A phenylalanine on a loop marks one edge of this site on a DNA-binding response regulator of the OmpR family, from Alphaproteobacteria. Nearby runs a helix bearing hydrophobic side chains, with acidic residues at both ends.

Target sequence: MKRILLVEDEILISLNSSMLLEDEGFAVDVAFNGEQGLDLALARSPDLIVTDYMMPRMDGLTFIMEARARGVTVPILLTTSMPEKGLSETYRGGHDAYLAKPYNAEQLLALVRRLLG

Starting minibinder, 92 residues: MLSRRAYDLLSRFLGRRNGEIPRDIEREFERFIFEIVRADGYTAEEAFRRARKFARKLVRVMREYGFDVTEEDLRDYEEWFRRIARRVLARL

Modelled complex:
Amino acid sequence: MKRILLVEDEILISLNSSMLLEDEGFAVDVAFNGEQGLDLALARSPDLIVTDYMMPRMDGLTFIMEARARGVTVPILLTTSMPEKGLSETYRGGHDAYLAKPYNAEQLLALVRRLLG
Amino acid sequence: MLSRRAYDLLSRFLGRRNGEIPRDIEREFERFIFEIVRADGYTAEEAFRRARKFARKLVRVMREYGFDVTEEDLRDYEEWFRRIARRVLARL
């Protein structure tokens, strides 16, 4: 069974996305901020990470860069309401795919399956 | 450890008065459920099934983070989400 780490601080999005992923047979761990996300990424060894960008304290781009620096090599799907071109200039491009908010079930699952494939 | 926003939201569910969820929370959920039902094309039966799953997932998350959620709370949340789904379907 594939394990997905979902890093998302908006509870409604987190509930919906984790339900969709669990319905597809994935084990899902949920983090509500980047620091918790980093802890779980190292402790639970997920096969895929889905992370939001706009999070308080440690944003998703910082989370991605920290995870990569600590040797996390699994695919990372970045979700955000911002255009991909508008990402921080200091960001080194550690994500493997991008999904704009709002997204539906089909969009999420298609990317998740592609990244795990 | 929950974010401040997630903790505040979950705490307001448990702090409800007279069995009523705060109105601003209810409208936020209604908008979110409306967009999901519209985007994914759920039938009425699917929308009601999803409403129950939202309630059960919400309670599971709350319990994982140490909230003392009763079975009465779960039944209230199931009915509340069902009411939201009903209103959303009436708008479609």

All structures and changes in binding described here are computed, and none is confirmed by measurement. Each trial makes a mutation in the reference, meaning the best design so far.

## Trial 1: L58R

Which binds more strongly, L58R or the reference? The reference is predicted to, by far. Binder Leu58, in helix 3, rests against target Leu15. With arginine there is no reliably modelled complex, probably because a charge is costly to bury against a hydrophobic surface.

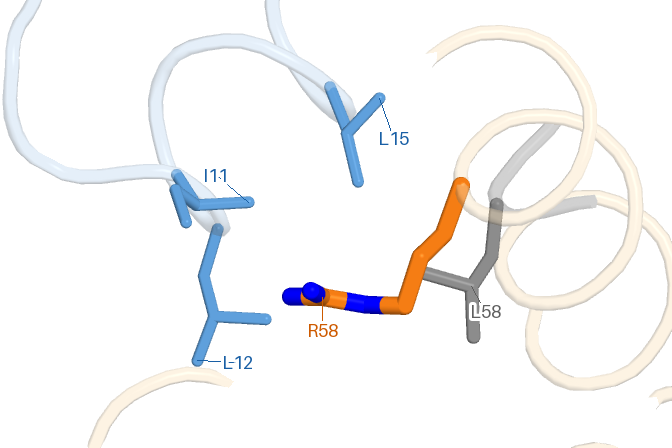
L58R beside target Ile11, Leu12 and Leu15, with the old side chain gray, the new one orange and target residues blue. Only one of the repeated predictions is pictured each time, with dashes for its possible hydrogen bonds; only those that persist from model to model count as bonds in the text.

## Trial 2: S3L

Where does S3L land relative to the reference? Below it in predicted binding. Binder Ser3 lies in a loop and only grazes target Asp9, Phe32 and Asn33. The leucine variant cannot be placed with confidence, and such faint contacts do not explain the loss.

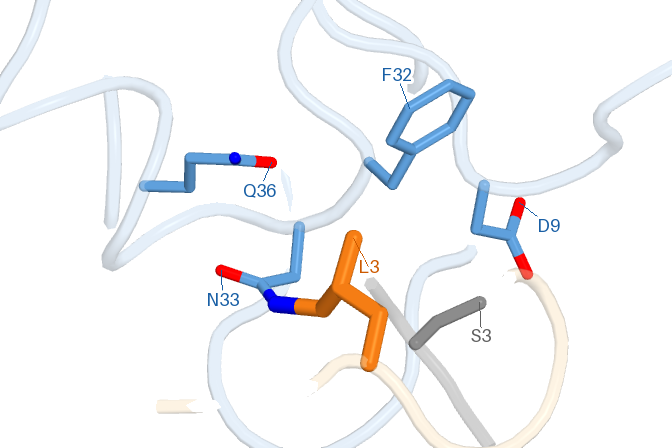
S3L near target Asp9, Phe32, Asn33 and Gln36.

## Trial 3: R17V

Is R17V bad news for binding? No, predicted binding rises sharply, and the mutation is kept. Arg17, in binder helix 1, has no stable partner on the target. Valine settles against target Phe32, and binder Phe13 gains contact with target Ile11. A compact hydrophobic group likely suits the aromatic ring better than a long, charged one.

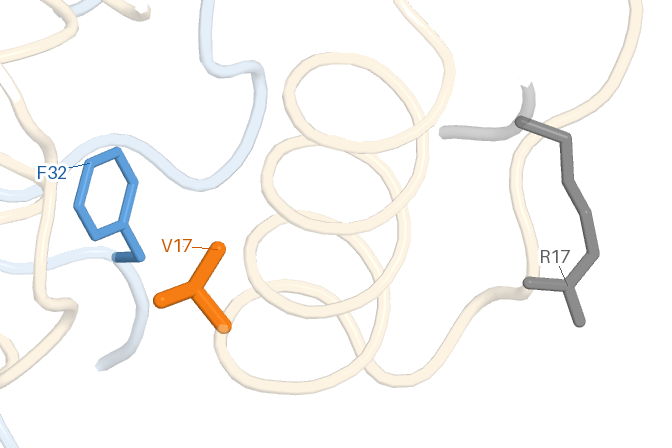
R17V beside target Phe32, with the old binder overlaid on the new pose.

## Trial 4: E28V

Rank E28V against the reference: which is stronger? Neither; their predicted binding looks equivalent, so Glu28 stays. At this position in binder helix 2, glutamate and valine both merely brush target Leu12, apparently too lightly for a hydrophobic swap to matter.

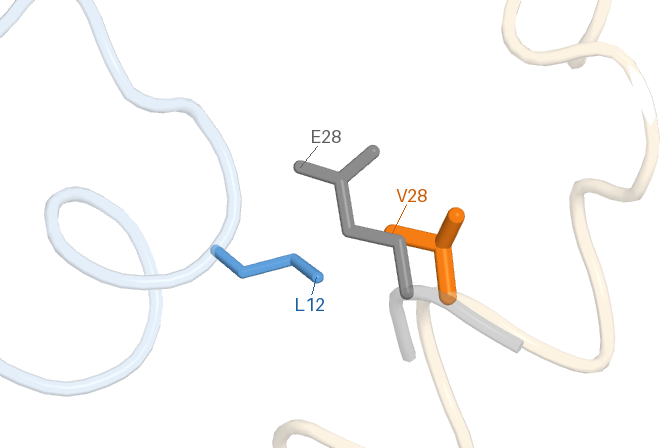
E28V near target Leu12.

## Trial 5: F54I

Where does F54I stand against the reference? Far below it in computed binding. Phe54, in binder helix 3, lies across target Leu15, Asn16 and Met19, whereas the variant has no dependable bound arrangement. In this reference, the smaller isoleucine may leave a gap that its neighbours cannot close.

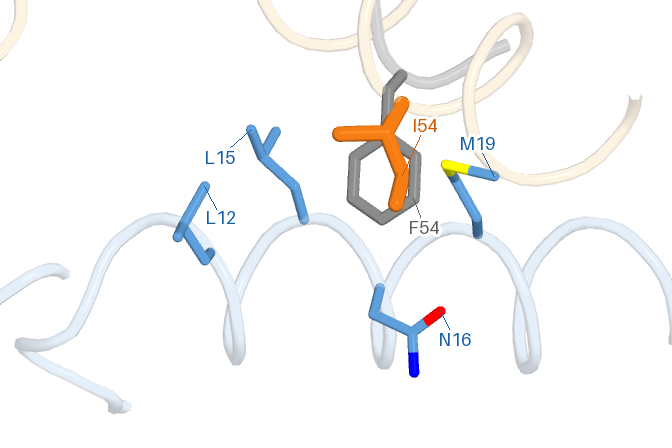
F54I with target Leu12, Leu15, Asn16 and Met19.

## Trial 6: F32Q

Does F32Q hurt binding? No, modelled binding improves, and this variant becomes the reference. The binder's own Phe32, in helix 2, touches target Leu12, Ile13 and Asn16. Glutamine fits against target Glu10, Leu12 and Ile13 and hydrogen-bonds to the backbone of the latter two. Backbone groups in a helix's first turn often lack partners, which may explain why an amide suits this spot.

Binder Arg31 also gains a salt bridge to target Glu10, while binder Glu28 comes near that same acid and binder Arg60 loses its bridge to target Glu22.

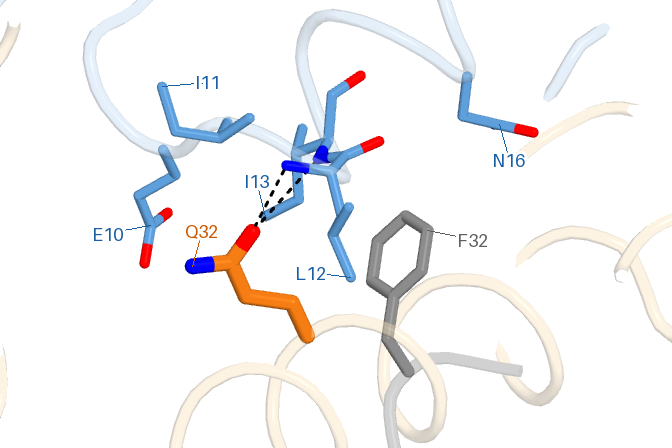
F32Q with target Glu10, Ile11, Leu12, Ile13 and Asn16.

## Trial 7: K53V

Which holds the target more tightly, K53V or the reference? The reference, by prediction. Lys53, in binder helix 3, leans on target Met19 and forms a salt bridge with target Asp23. Valine keeps only the Met19 contact. Binder Leu14 and Val17 also lose their hold on target Ile11 and Phe32, and new contacts from the binder's first residues apparently do not compensate.

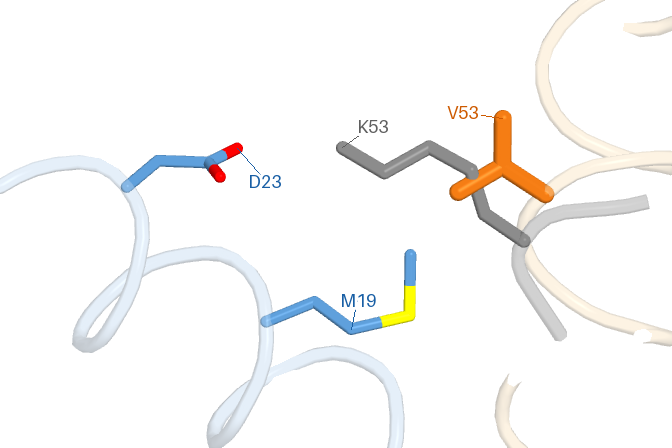
K53V beside target Met19 and Asp23.

## Trial 8: E28F

Where does E28F land relative to the reference? Below it in predicted binding. The mutation removes a negative charge near target Glu10, but the ring finds no lasting contact. Binder Asp40 loses its hydrogen bond to target Asn16, and binder Lys53 its bridge to target Asp23, so the cost may be indirect.

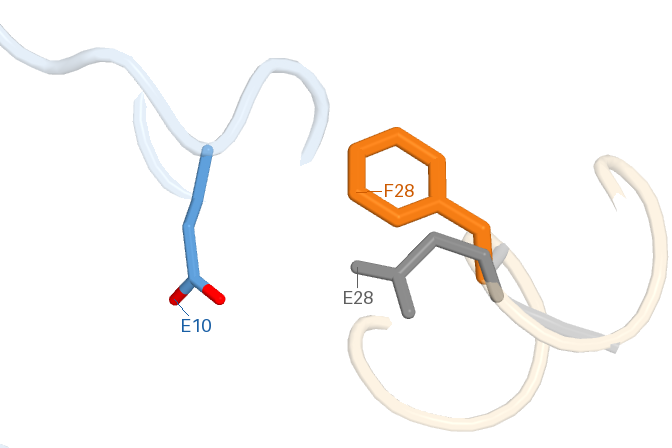
E28F near target Glu10.

## Trial 9: A39L

Is A39L bad news for binding? No, the prediction is neutral, and Ala39 stays. This alanine in binder helix 2 skims target Tyr103 and Asn104, while leucine reaches target Pro102. Binder Arg60 regains its bridge to target Glu22, but binder Ile36 and Asp40 let go of target Leu12 and Asn16, respectively. Gains and losses plausibly cancel.

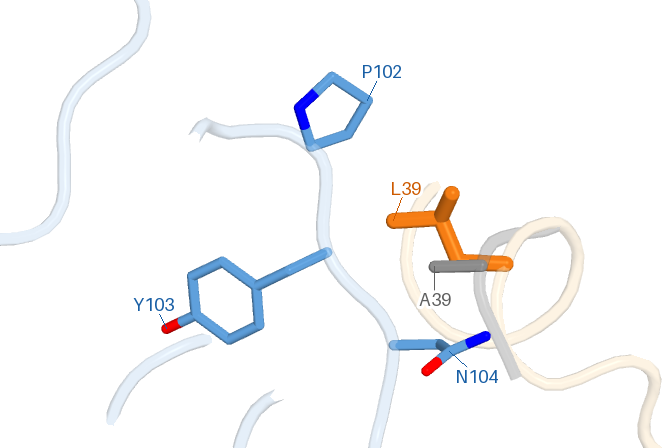
A39L with target Pro102, Tyr103 and Asn104.

## Trial 10: K53I

Rank K53I against the reference: which is stronger? The reference has the stronger computed binding. Like valine, isoleucine keeps contact with target Met19 but cannot pair with target Asp23, and binder Leu14 again parts from target Ile11. Both results suggest that a branched hydrophobic residue is a poor substitute for lysine's reach and charge.

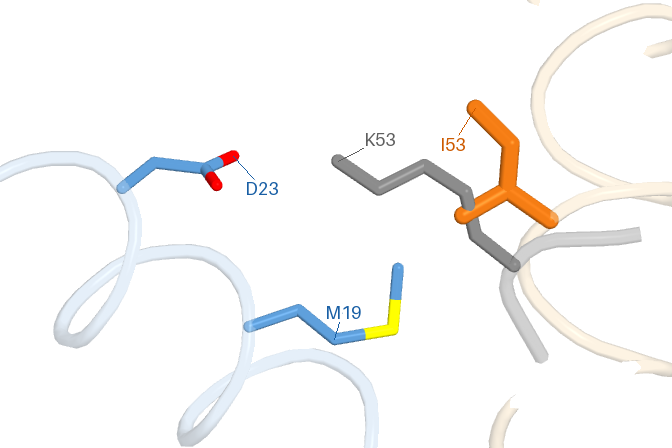
K53I beside target Met19 and Asp23.

## Trial 11: D40N

Where does D40N stand against the reference? Above it in predicted binding, so it is carried forward. In binder helix 2, both residues touch target Asn104 and hydrogen-bond to the backbone of target Ala105. Asparagine gives up the bond to target Asn16, while binder Glu35 moves away from target Glu10 and meets Pro102.

A neutral amide may be easier to bury here than an acid. The gain comes despite binder Lys53 losing its bridge to target Asp23, so that bridge alone probably does not explain the results at position 53.

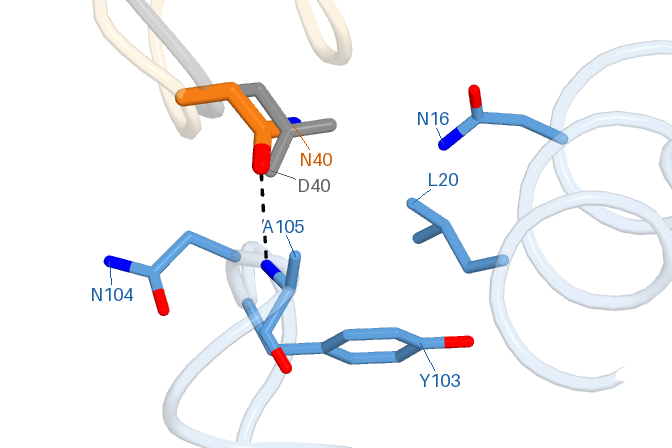
D40N with target Asn16, Leu20, Tyr103, Asn104 and Ala105.

## Trial 12: E28D

Does E28D hurt binding? No, modelled binding is about the same, and the reference stands. Aspartate is shorter than glutamate but still puts a negative charge near target Glu10, so any repulsion presumably persists.

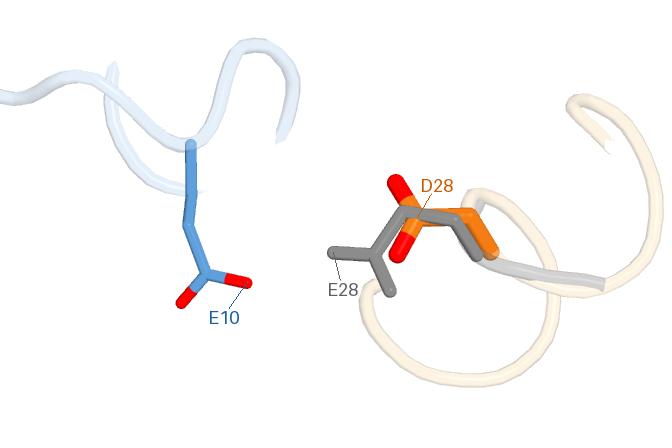
E28D near target Glu10.

## Trial 13: Q32E

Which binds more strongly, Q32E or the reference? The reference, by a wide predicted margin. Of binder Gln32's contacts with target Glu10, Leu12 and Ile13, glutamate retains only packing against Leu12, and the backbone hydrogen bonds vanish. Binder Val17 and Asn18 also lose contact with target Phe32 and Asp9. Since the shape hardly changes, the likely cause is the new charge beside target Glu10.

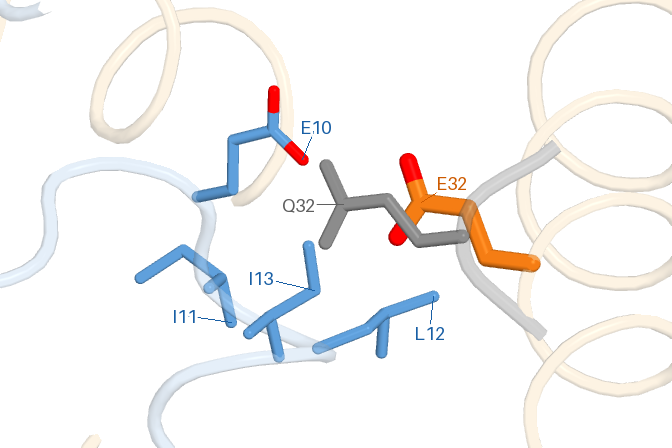
Q32E with target Glu10, Ile11, Leu12 and Ile13.

## Trial 14: V17Y

Where does V17Y land relative to the reference? Below it in computed binding. Binder Val17 sits against target Phe32, and its backbone hydrogen-bonds to target Asn33. Tyrosine makes only glancing contact with these and target Gln36. It seems too bulky to sit as closely, and new contacts elsewhere with target Ile11 do not make up the difference.

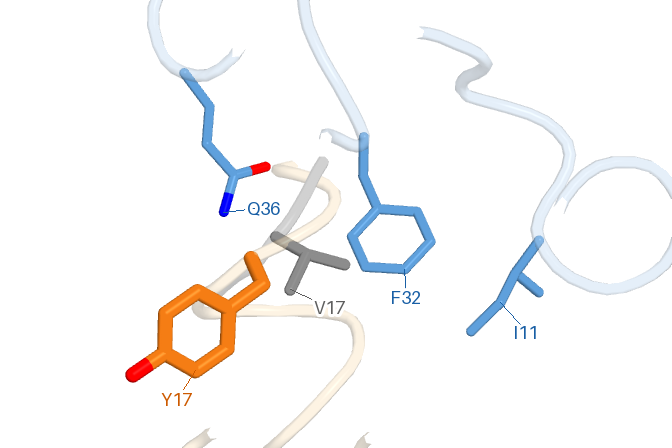
V17Y with target Ile11, Phe32 and Gln36.

## Trial 15: F54I

Is F54I bad news for the current reference? No, predicted binding rises, and the mutation is kept. Binder Phe54 now touches only target Asn16 and Met19; isoleucine keeps both and adds Leu12. Binder Arg50 also gains a hydrogen bond to the backbone of target Asn16 and contact with target Leu20.

The same mutation ranks far worse in trial 5, before F32Q/D40N. Those changes may have altered the fit around position 54, though their roles cannot be separated.

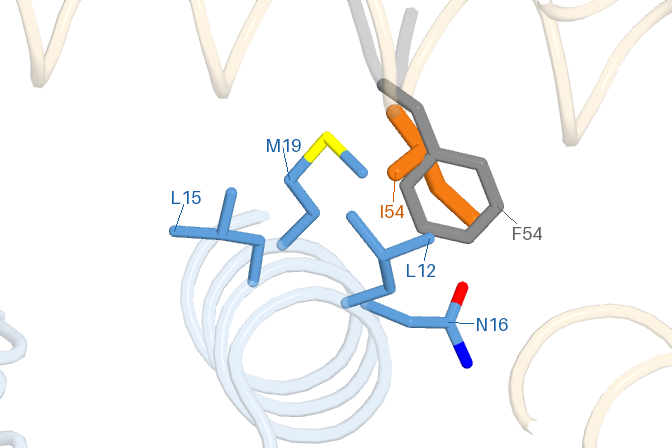
F54I beside target Leu12, Leu15, Asn16 and Met19.

## Trial 16: F29I

Rank F29I against the reference: which is stronger? Neither; they are predicted to bind alike, and Phe29 stays. Either residue in binder helix 2 contacts target Leu12, so a ring seems unnecessary. Binder Glu35 and Ile36 pick up target Ile13 and Leu12, respectively, without evident benefit.

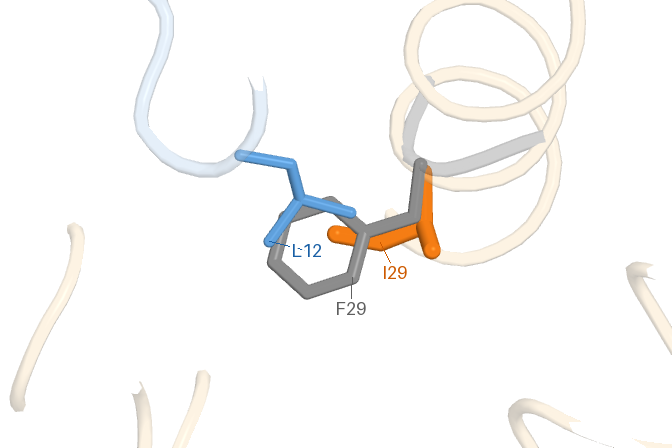
F29I beside target Leu12.

## What this target wants

The best design is R17V/F32Q/D40N/F54I, with a confidently modelled interface and far better predicted binding than the start.

Final sequence: MLSRRAYDLLSRFLGRVNGEIPRDIEREFERQIFEIVRANGYTAEEAFRRARKIARKLVRVMREYGFDVTEEDLRDYEEWFRRIARRVLARL

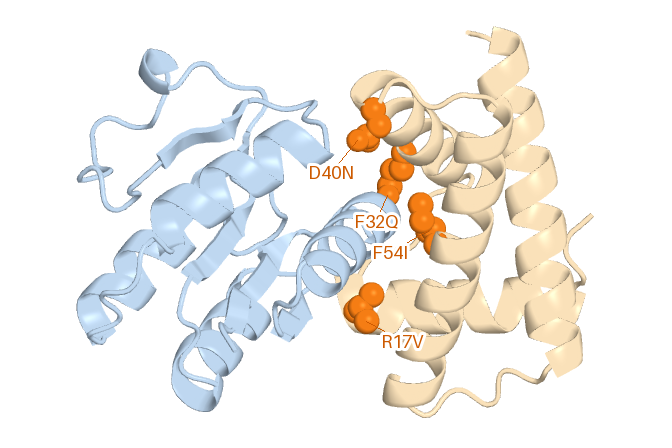
The whole final complex, with the target pale blue, the binder pale orange and the R17V/F32Q/D40N/F54I side chains as orange spheres.

The predictions favor hydrophobic cover for the target helix at Ile11, Leu12, Leu15 and Met19, supplied by binder Leu14, Phe29, Ile33, Ile54 and Leu58. Isoleucine is preferred at 54 only in the design carrying F32Q/D40N. Against target Phe32, they favor a compact valine at binder position 17, alongside Val61 and Tyr65.

Where the target offers backbone hydrogen bonds, they favor neutral amides: binder Gln32 for target Leu12 and Ile13, and binder Asn40 for target Ala105. Lysine is preferred at binder position 53, while positions 29 and 39 tolerate the hydrophobic swaps tried.

The predictions argue against arginine at binder positions 17 and 58, an acid at 32, large rings at 17 and 28, valine or isoleucine at 53, and leucine at 3.